The target is a TF-B3 domain-containing protein from Brassicaceae.

Target sequence: MARTELCRDKPFDPSHPLNIRVKLKASDTGLSNTLTMPKELVEKNLFPWFSKHRCVKLSQHDSVQLVDLFEYDSKITTTLTMKKEKDGNFKFYGWNNILDQRKFKTGDIIGFWWDKFYDRLNFELLSSA

Starting minibinder sequence: MLSPYERAFLYSRVEQSPEYQAYLAEHGESFDSLSEAFKEFMDRNPPDEEEVRREYEEALARQ

A model of the two together, with the target as the first chain:
């Protein structure tokens, strides 16, 4: 199943303000407890806002960083662990803490937006499969 | 108080603004992160929330 591409190169769209769009795969809704985000999206949309220390740590294979995720619908902030994987993509560990309360499923499209003022990853379900 | 969508619009506008880009060119290397630079710029140049709300509504209407 093809992943939804990032809308980063488009002008700001008030009807689609969350510019990182991820179509959930089976691995994102299963037992792995992880959400996978392609390295290109992370490096282009998250790293510019991270401290130099966090970027250095996330460039190392054995290092992790805590990242807050904020869901608009529930107003809940959940702290996940972010790590670079062997293939260079990034995973957010602890994802099932969110899935246990939200019945996201394969094919759902979730929008993400880095909030540079609150230092967190805002997200919202955009489309239910 | 701005909604999350109005806030995303505001950040996009500020990020693209000539004033912020000039600020980054002059001071950006002194900050540990772009987020710190952005927070400092916003503290020094607080937005007019009513104007932001009107501009967001206008942008939405053009869709």
């Amino acid at each position: 199943m093809a992943r939804t591409e990032l809308c980063r190169d488009k002008p700001f769209d008030p009807s689609h303000p969350l510019n990182i769009r991820v179509k959930l795969k089976a691995s994102d809704t299963g037992l792995s407890n992880t959400l996978t985000m392609p390295k290109e999206l992370v490096e282009k949309n998250l790293f510019p806002w991270f401290s130099k220390h966090r970027c250095v740590k996330l460039s190392q294979h054995d290092s992790v960083q805590l990242v807050d995720l904020f869901e608009y619908d529930s107003k809940i902030t959940t702290t996940l662990t972010m790590k670079k994987e062997k293939d260079g993509n990034f995973k957010f560990y602890g994802w099932n803490n969110i899935l246990d309360q939200r019945k996201f499923k394969t094919g759902d499209i979730i929008g993400f937006w880095w909030d540079k003022f609150y230092d967190r990853l805002n997200f919202e379900l955009l489309s239910s499969a | 108080m701005l909604s999350p969508y109005e806030r995303a619009f505001l950040y996009s506008r500020v990020e693209q603004s000539p004033e912020y880009q000039a600020y980054l060119a002059e001071h950006g290397e002194s900050f540990d992160s772009l987020s710190e630079a952005f927070k400092e710029f916003m503290d020094r140049n607080p937005p007019d929330e009513e104007e932001v709300r009107r501009e967001y509504e206008e942008a939405l209407a053009r869709q």

All structures and binding outcomes here are computed predictions, and none has been checked by experiment.

## Mutant 1: Glu15→Asn

Problem: What verdict would you give Glu15→Asn for predicted binding to the target?

Solution: Favourable; predicted binding goes up. In the binder's first helix, Glu15 forms a salt bridge with target Lys116. The shorter, neutral Asn instead hydrogen-bonds to the backbone of target Cys7 and touches Asp9 and Trp49. Binder Gln16 and Leu34 also gain contacts, which may help offset Tyr11's lost hydrogen bond to target Asp115. This mutant becomes the parent sequence, the base for further changes.

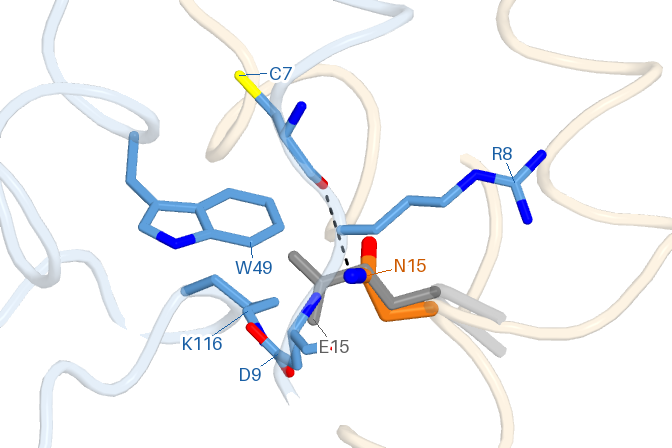
Glu15→Asn, with the old side chain in gray, the new one in orange, and target Cys7, Asp9, Trp49 and Lys116 in blue. The close-ups each come from a single predicted structure, whose polar contacts are dashed; a bond that most other predictions lack is treated as absent in the text.

## Mutant 2: Arg7→Asn and Ser12→Met

Problem: Do Arg7→Asn and Ser12→Met undermine the parent sequence's predicted binding?

Solution: Yes, severely. Binder Arg7 has a salt bridge to target Asp115 and rests against Tyr118, while binder Ser12 touches target Phe12. The mutant cannot be placed reliably on the target, so its contacts are unknown and neither change can be singled out. Both are dropped.

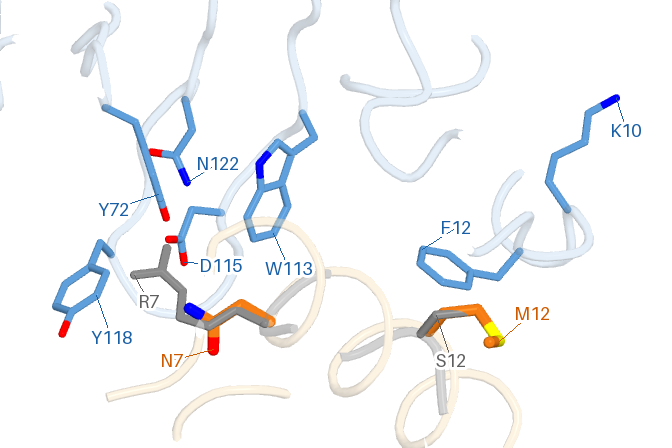
Arg7→Asn and Ser12→Met near target Phe12, Trp113, Asp115 and Tyr118.

## Mutant 3: Pro4→Leu and Ala8→Ile

Problem: In your opinion, do Pro4→Leu and Ala8→Ile push the modelled affinity up or down?

Solution: Up. Binder Pro4 touches only target Tyr72, whereas Leu also reaches Leu18, Trp113 and Asn122. A helical turn away, Ile8 keeps alanine's contacts with target Phe12 and Trp113 and adds Pro17. The larger aliphatic side chains probably fill this mostly nonpolar surface better, though their separate shares are unknown. Both are carried forward.

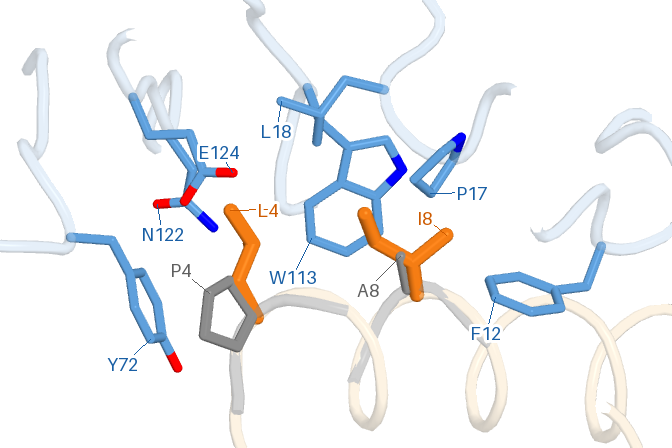
Pro4→Leu and Ala8→Ile among target Phe12, Pro17, Leu18, Tyr72 and Trp113.

## Mutant 4: Arg7→Leu

Problem: If I introduce Arg7→Leu, does predicted binding go down?

Solution: Yes, it drops. Both side chains lie against target Trp113, and no contact is lost elsewhere. The change removes a positive charge from the first helix, but the contacts do not explain the decline. The parent sequence keeps Arg7.

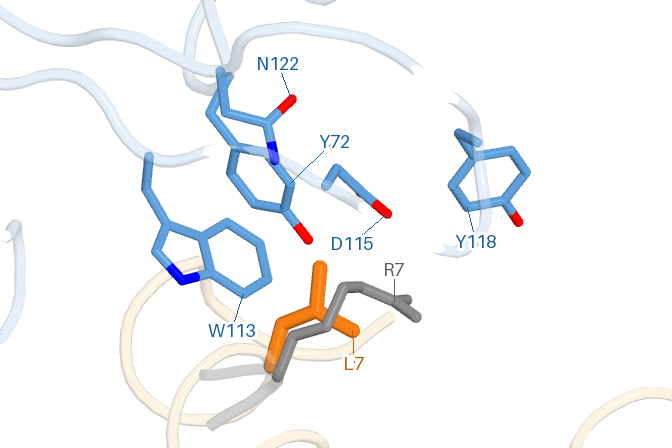
Arg7→Leu beside target Tyr72, Trp113, Asp115 and Tyr118.

## Mutant 5: Arg7→Leu and Ser12→His

Problem: How would you judge Arg7→Leu together with Ser12→His for predicted binding?

Solution: Very unfavourable; predicted binding falls sharply. In the parent sequence, Arg7 touches target Trp113, and Ser12 hydrogen-bonds to the backbone of target Lys10 and Phe12. The mutant yields no trustworthy arrangement of the complex. Since Arg7→Leu alone costs less, His12 seems to add to the damage here. Neither is kept.

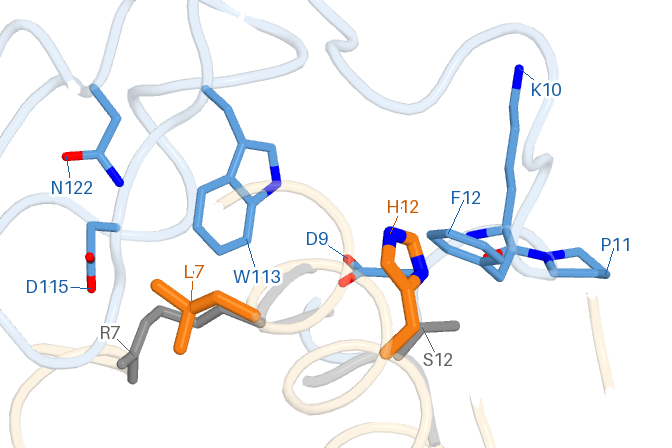
Arg7→Leu and Ser12→His with target Lys10, Phe12, Trp113 and Asp115.

## Mutant 6: Ser12→His and Lys39→Arg

Problem: Do Ser12→His and Lys39→Arg undermine what the parent sequence is predicted to do well?

Solution: Yes, by a wide margin. Binder His12 still touches target Phe12 but lacks serine's hydrogen bonds to the target backbone. In the third helix, Arg39 preserves lysine's salt bridge to target Asp119 and its contact with Phe117, adding a hydrogen bond to the Phe117 backbone. The local losses point to position 12, though the pair cannot prove it. Both changes are discarded.

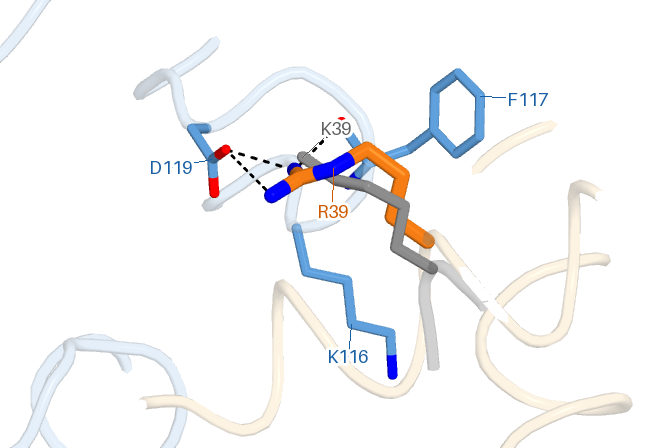
Lys39→Arg beside target Lys116, Phe117 and Asp119.

## Mutant 7: Ser12→His

Problem: Which way do you think Ser12→His alone pushes the computed affinity?

Solution: Down, a long way. Binder His12 stays against target Phe12 and hydrogen-bonds to the Lys10 backbone, but loses the bond to the Phe12 backbone. This change is enough to harm the present parent sequence, perhaps because the bulky ring fits poorly with the surrounding contacts. Ser12 stays.

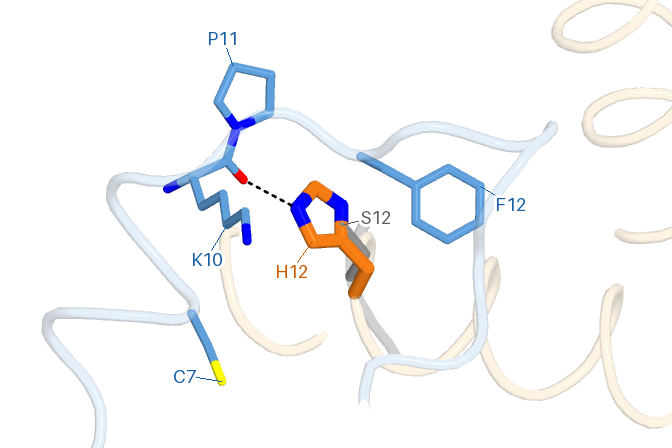
Ser12→His near target Cys7, Lys10, Pro11 and Phe12.

## Mutant 8: Met1→Tyr and Tyr5→Met

Problem: If I make Met1→Tyr and Tyr5→Met, is binding expected to fall?

Solution: Yes, steeply. Binder Met1 has no consistent partner, but Tyr5 lies against target Pro17, Leu18 and Glu124 and hydrogen-bonds to that glutamate. Methionine offers neither the ring nor the hydroxyl, making position 5 the likelier cause. That remains an inference, since the changes come together and the mutant's placement is uncertain. Neither is adopted.

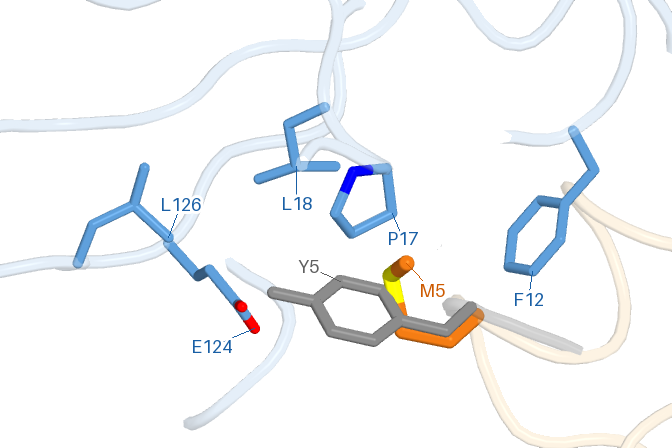
Tyr5→Met, laid onto the parent sequence's pose, near target Pro17, Leu18 and Glu124.

## Mutant 9: Asp43→Asn

Problem: What is your verdict on Asp43→Asn for modelled binding?

Solution: Neutral; modelled binding is about flat. Both the acid and the amide touch target Phe117 from the binder's third helix, suggesting that the charge matters little here. Binder Phe38 also gains contact with that ring, to no clear benefit. The parent sequence is unchanged.

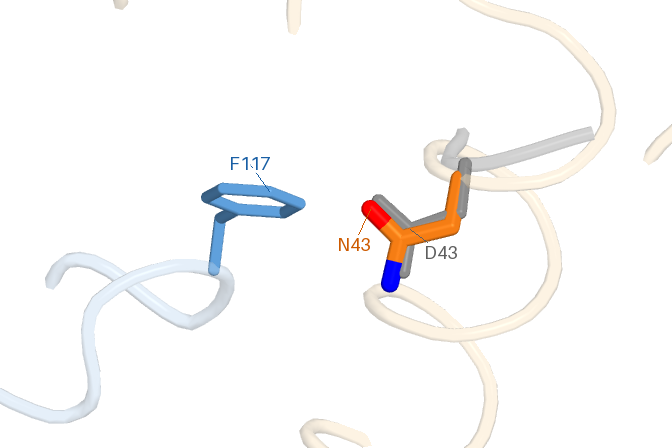
Asp43→Asn beside target Phe117.

## Mutant 10: Leu4→Pro and Lys39→Arg

Problem: Do Leu4→Pro and Lys39→Arg weaken the parent sequence's predicted hold on the target?

Solution: Yes, they weaken it. Binder Pro4 retains target Tyr72 but gives up Leu18, Trp113 and Asn122. Binder Arg7 also loses target Trp113, and binder Tyr11 loses target Asp115. Arg39 makes the same contacts as lysine, so removing Leu4 is the more plausible cause. Both changes are dropped.

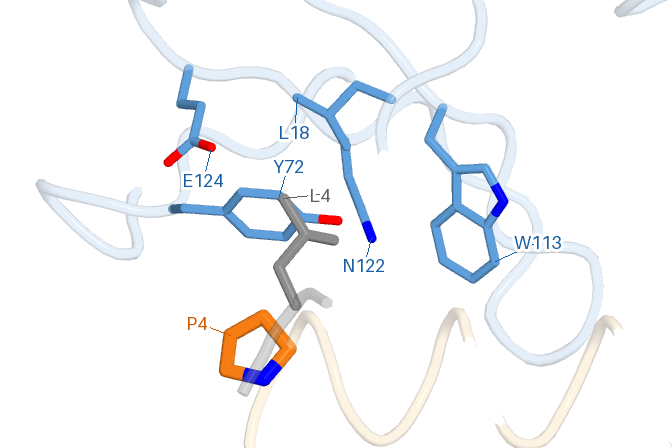
Leu4→Pro among target Leu18, Tyr72, Trp113 and Asn122.

## Mutant 11: Arg7→Asn

Problem: Would you say Arg7→Asn moves the predicted affinity up or down?

Solution: Down. Binder Arg7 rests on target Trp113, whereas Asn only grazes Trp113 and Tyr72. Binder Asn15 also loses a hydrogen bond to target Lys116. A short polar side chain probably covers these rings poorly, although mutant 4 shows that touching Trp113 is not the whole story. Arg7 is retained.

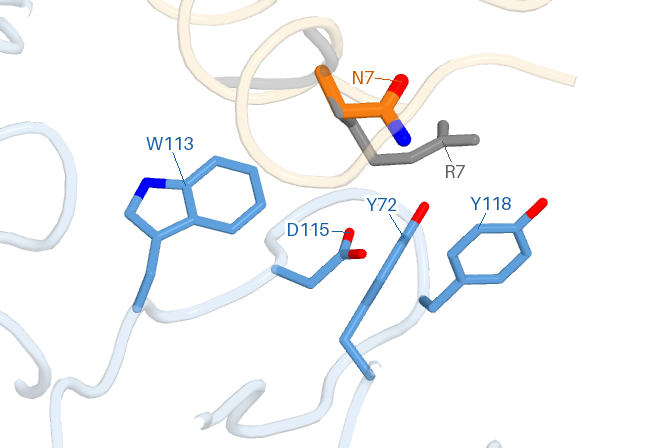
Arg7→Asn near target Tyr72, Trp113, Asp115 and Tyr118.

## Mutant 12: Asn15→Glu and Asp43→Asn

Problem: If I introduce Asn15→Glu with Asp43→Asn, does computed binding go down?

Solution: No, it goes up. Binder position 15 trades hydrogen bonds to target Asp9 and Lys116 for packing and a salt bridge with Lys116. Binder Asn43 stays against target Phe117, joined by binder Phe38. Asp43→Asn alone is neutral, which points to Glu15 or to the combination. The contrast with mutant 1 suggests that the preference at position 15 depends on the rest of the binder. Both changes enter the parent sequence.

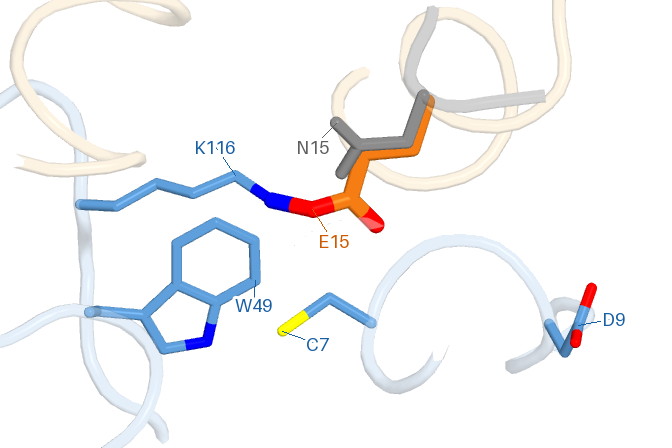
Asn15→Glu with target Cys7, Asp9, Trp49 and Lys116.

## Mutant 13: Ser12→His

Problem: What verdict would you give Ser12→His for predicted binding in this parent sequence?

Solution: Favourable; predicted binding rises. Binder His12 keeps contact with target Phe12 without serine's hydrogen bond to its backbone. In the fourth helix, Tyr56 shifts from target Phe12 to Pro14, hydrogen-bonding to its backbone, and binder Ala59 also meets that proline. This sequence differs from mutant 7 only by Glu15 and Asn43, so those residues apparently alter how the histidine is accommodated. His12 is kept.

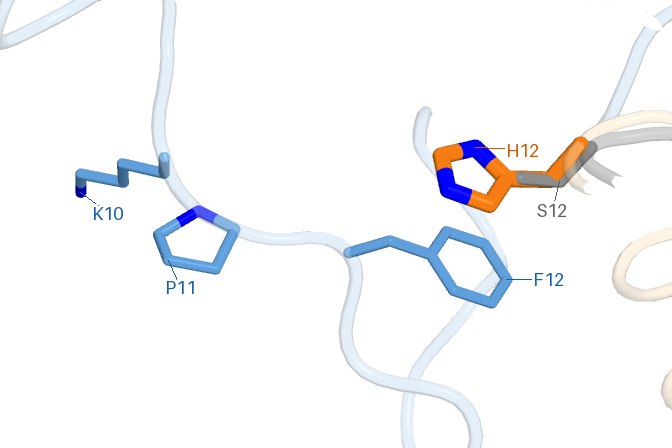
Ser12→His beside target Lys10, Pro11 and Phe12.

## Mutant 14: Leu4→Ile and Asn43→Met

Problem: Do Leu4→Ile and Asn43→Met undermine the parent sequence's modelled binding?

Solution: Yes, badly. Binder Ile4 keeps leucine's partners except target Glu124, and binder Met43 still touches target Phe117. Binder Ala59 and Leu60 lose target Pro14 and Ser15, respectively. Isoleucine's branching near the backbone may shift how the binder sits, but these modest differences do not clearly explain the fall or identify the change responsible. Neither is kept.

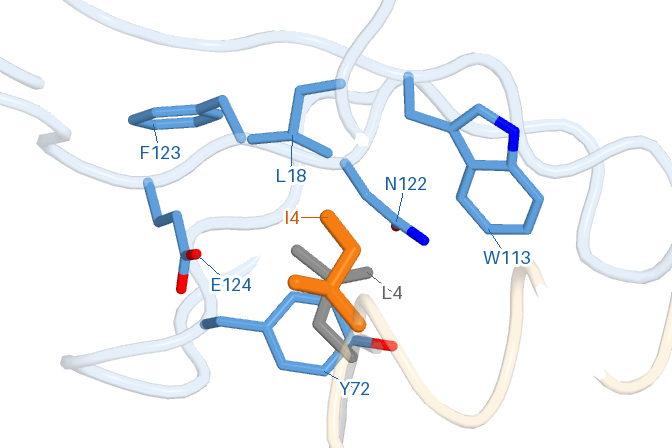
Leu4→Ile among target Leu18, Tyr72, Trp113, Asn122 and Glu124.

## Mutant 15: Ile8→Tyr

Problem: In your view, does Ile8→Tyr raise or lower the expected affinity?

Solution: It lowers it greatly. Tyr touches target Phe12, Pro17 and Trp113, just as Ile does. However, binder Tyr5 loses target Leu18, and the fourth helix loses contacts with target Pro14 and Ser15. The ring may be too large for the site, pushing other residues away. Ile8 stays.

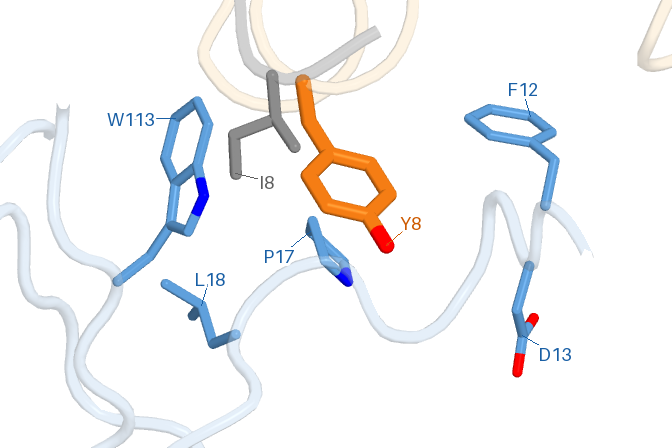
Ile8→Tyr among target Phe12, Pro17, Leu18 and Trp113.

## Mutant 16: Arg7→Leu and Tyr23→Phe

Problem: If I combine Arg7→Leu with Tyr23→Phe, does predicted binding drop?

Solution: No, it improves. Binder Leu7 keeps contact with target Trp113 and replaces arginine's hydrogen bond to Tyr72 with nonpolar packing. Position 23, in the binder's second helix, has no lasting target contact before or after. Binder Ser35 exchanges a hydrogen bond to the target Trp49 backbone for bonds to Asp119 and the Lys116 backbone. Because Arg7→Leu is unfavourable in mutant 4, the gain may depend on Phe23 or on the changes adopted since. Both changes are kept.

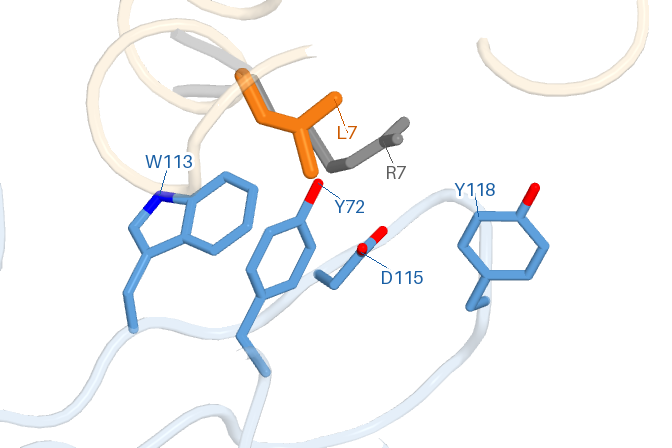
Arg7→Leu near target Tyr72, Trp113, Asp115 and Tyr118.

## What the target wants

Mutant 16 is the best design overall, with far better predicted binding than the start. It carries Pro4→Leu, Arg7→Leu, Ala8→Ile, Ser12→His, Tyr23→Phe and Asp43→Asn.

Final sequence: MLSLYELIFLYHRVEQSPEYQAFLAEHGESFDSLSEAFKEFMNRNPPDEEEVRREYEEALARQ

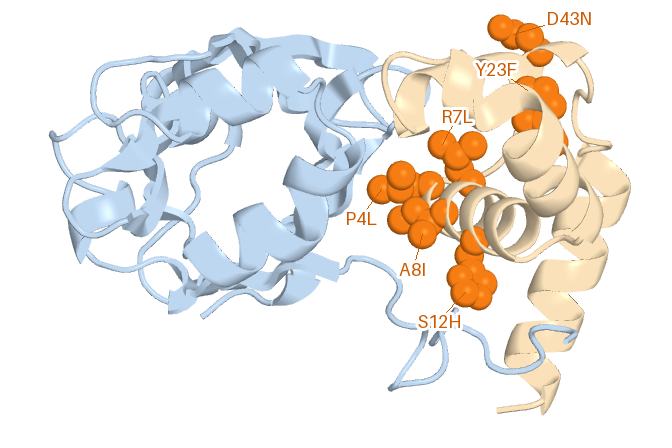
The whole final complex, with the target in pale blue, the binder in pale orange and side chains that differ from the start as orange spheres.

The predictions favor a first helix that covers target Phe12, Pro17, Leu18, Tyr72 and Trp113 with medium-sized aliphatic side chains, notably Leu4 and Ile8. Polar links flank this patch: binder Tyr5 and Tyr11 hydrogen-bond to target Glu124 and Asp115, respectively, and binder Glu15 pairs with target Lys116.

In the third helix, Phe38, Lys39, Met42 and Asn43 surround target Phe117, with the positive Lys39 also meeting target Asp119. The fourth helix covers target Pro14 with Tyr56, Ala59 and Leu60. Most of these supporting positions are never varied, so their importance is inferred from contacts.

The predictions disfavor tyrosine at binder position 8 and asparagine at 7, and paired changes argue against replacing Leu4 with proline or isoleucine, or Tyr5 with methionine. Leu7, His12 and Glu15 are favored only in some sequence backgrounds, so those positions are worth retesting whenever the rest of the binder changes.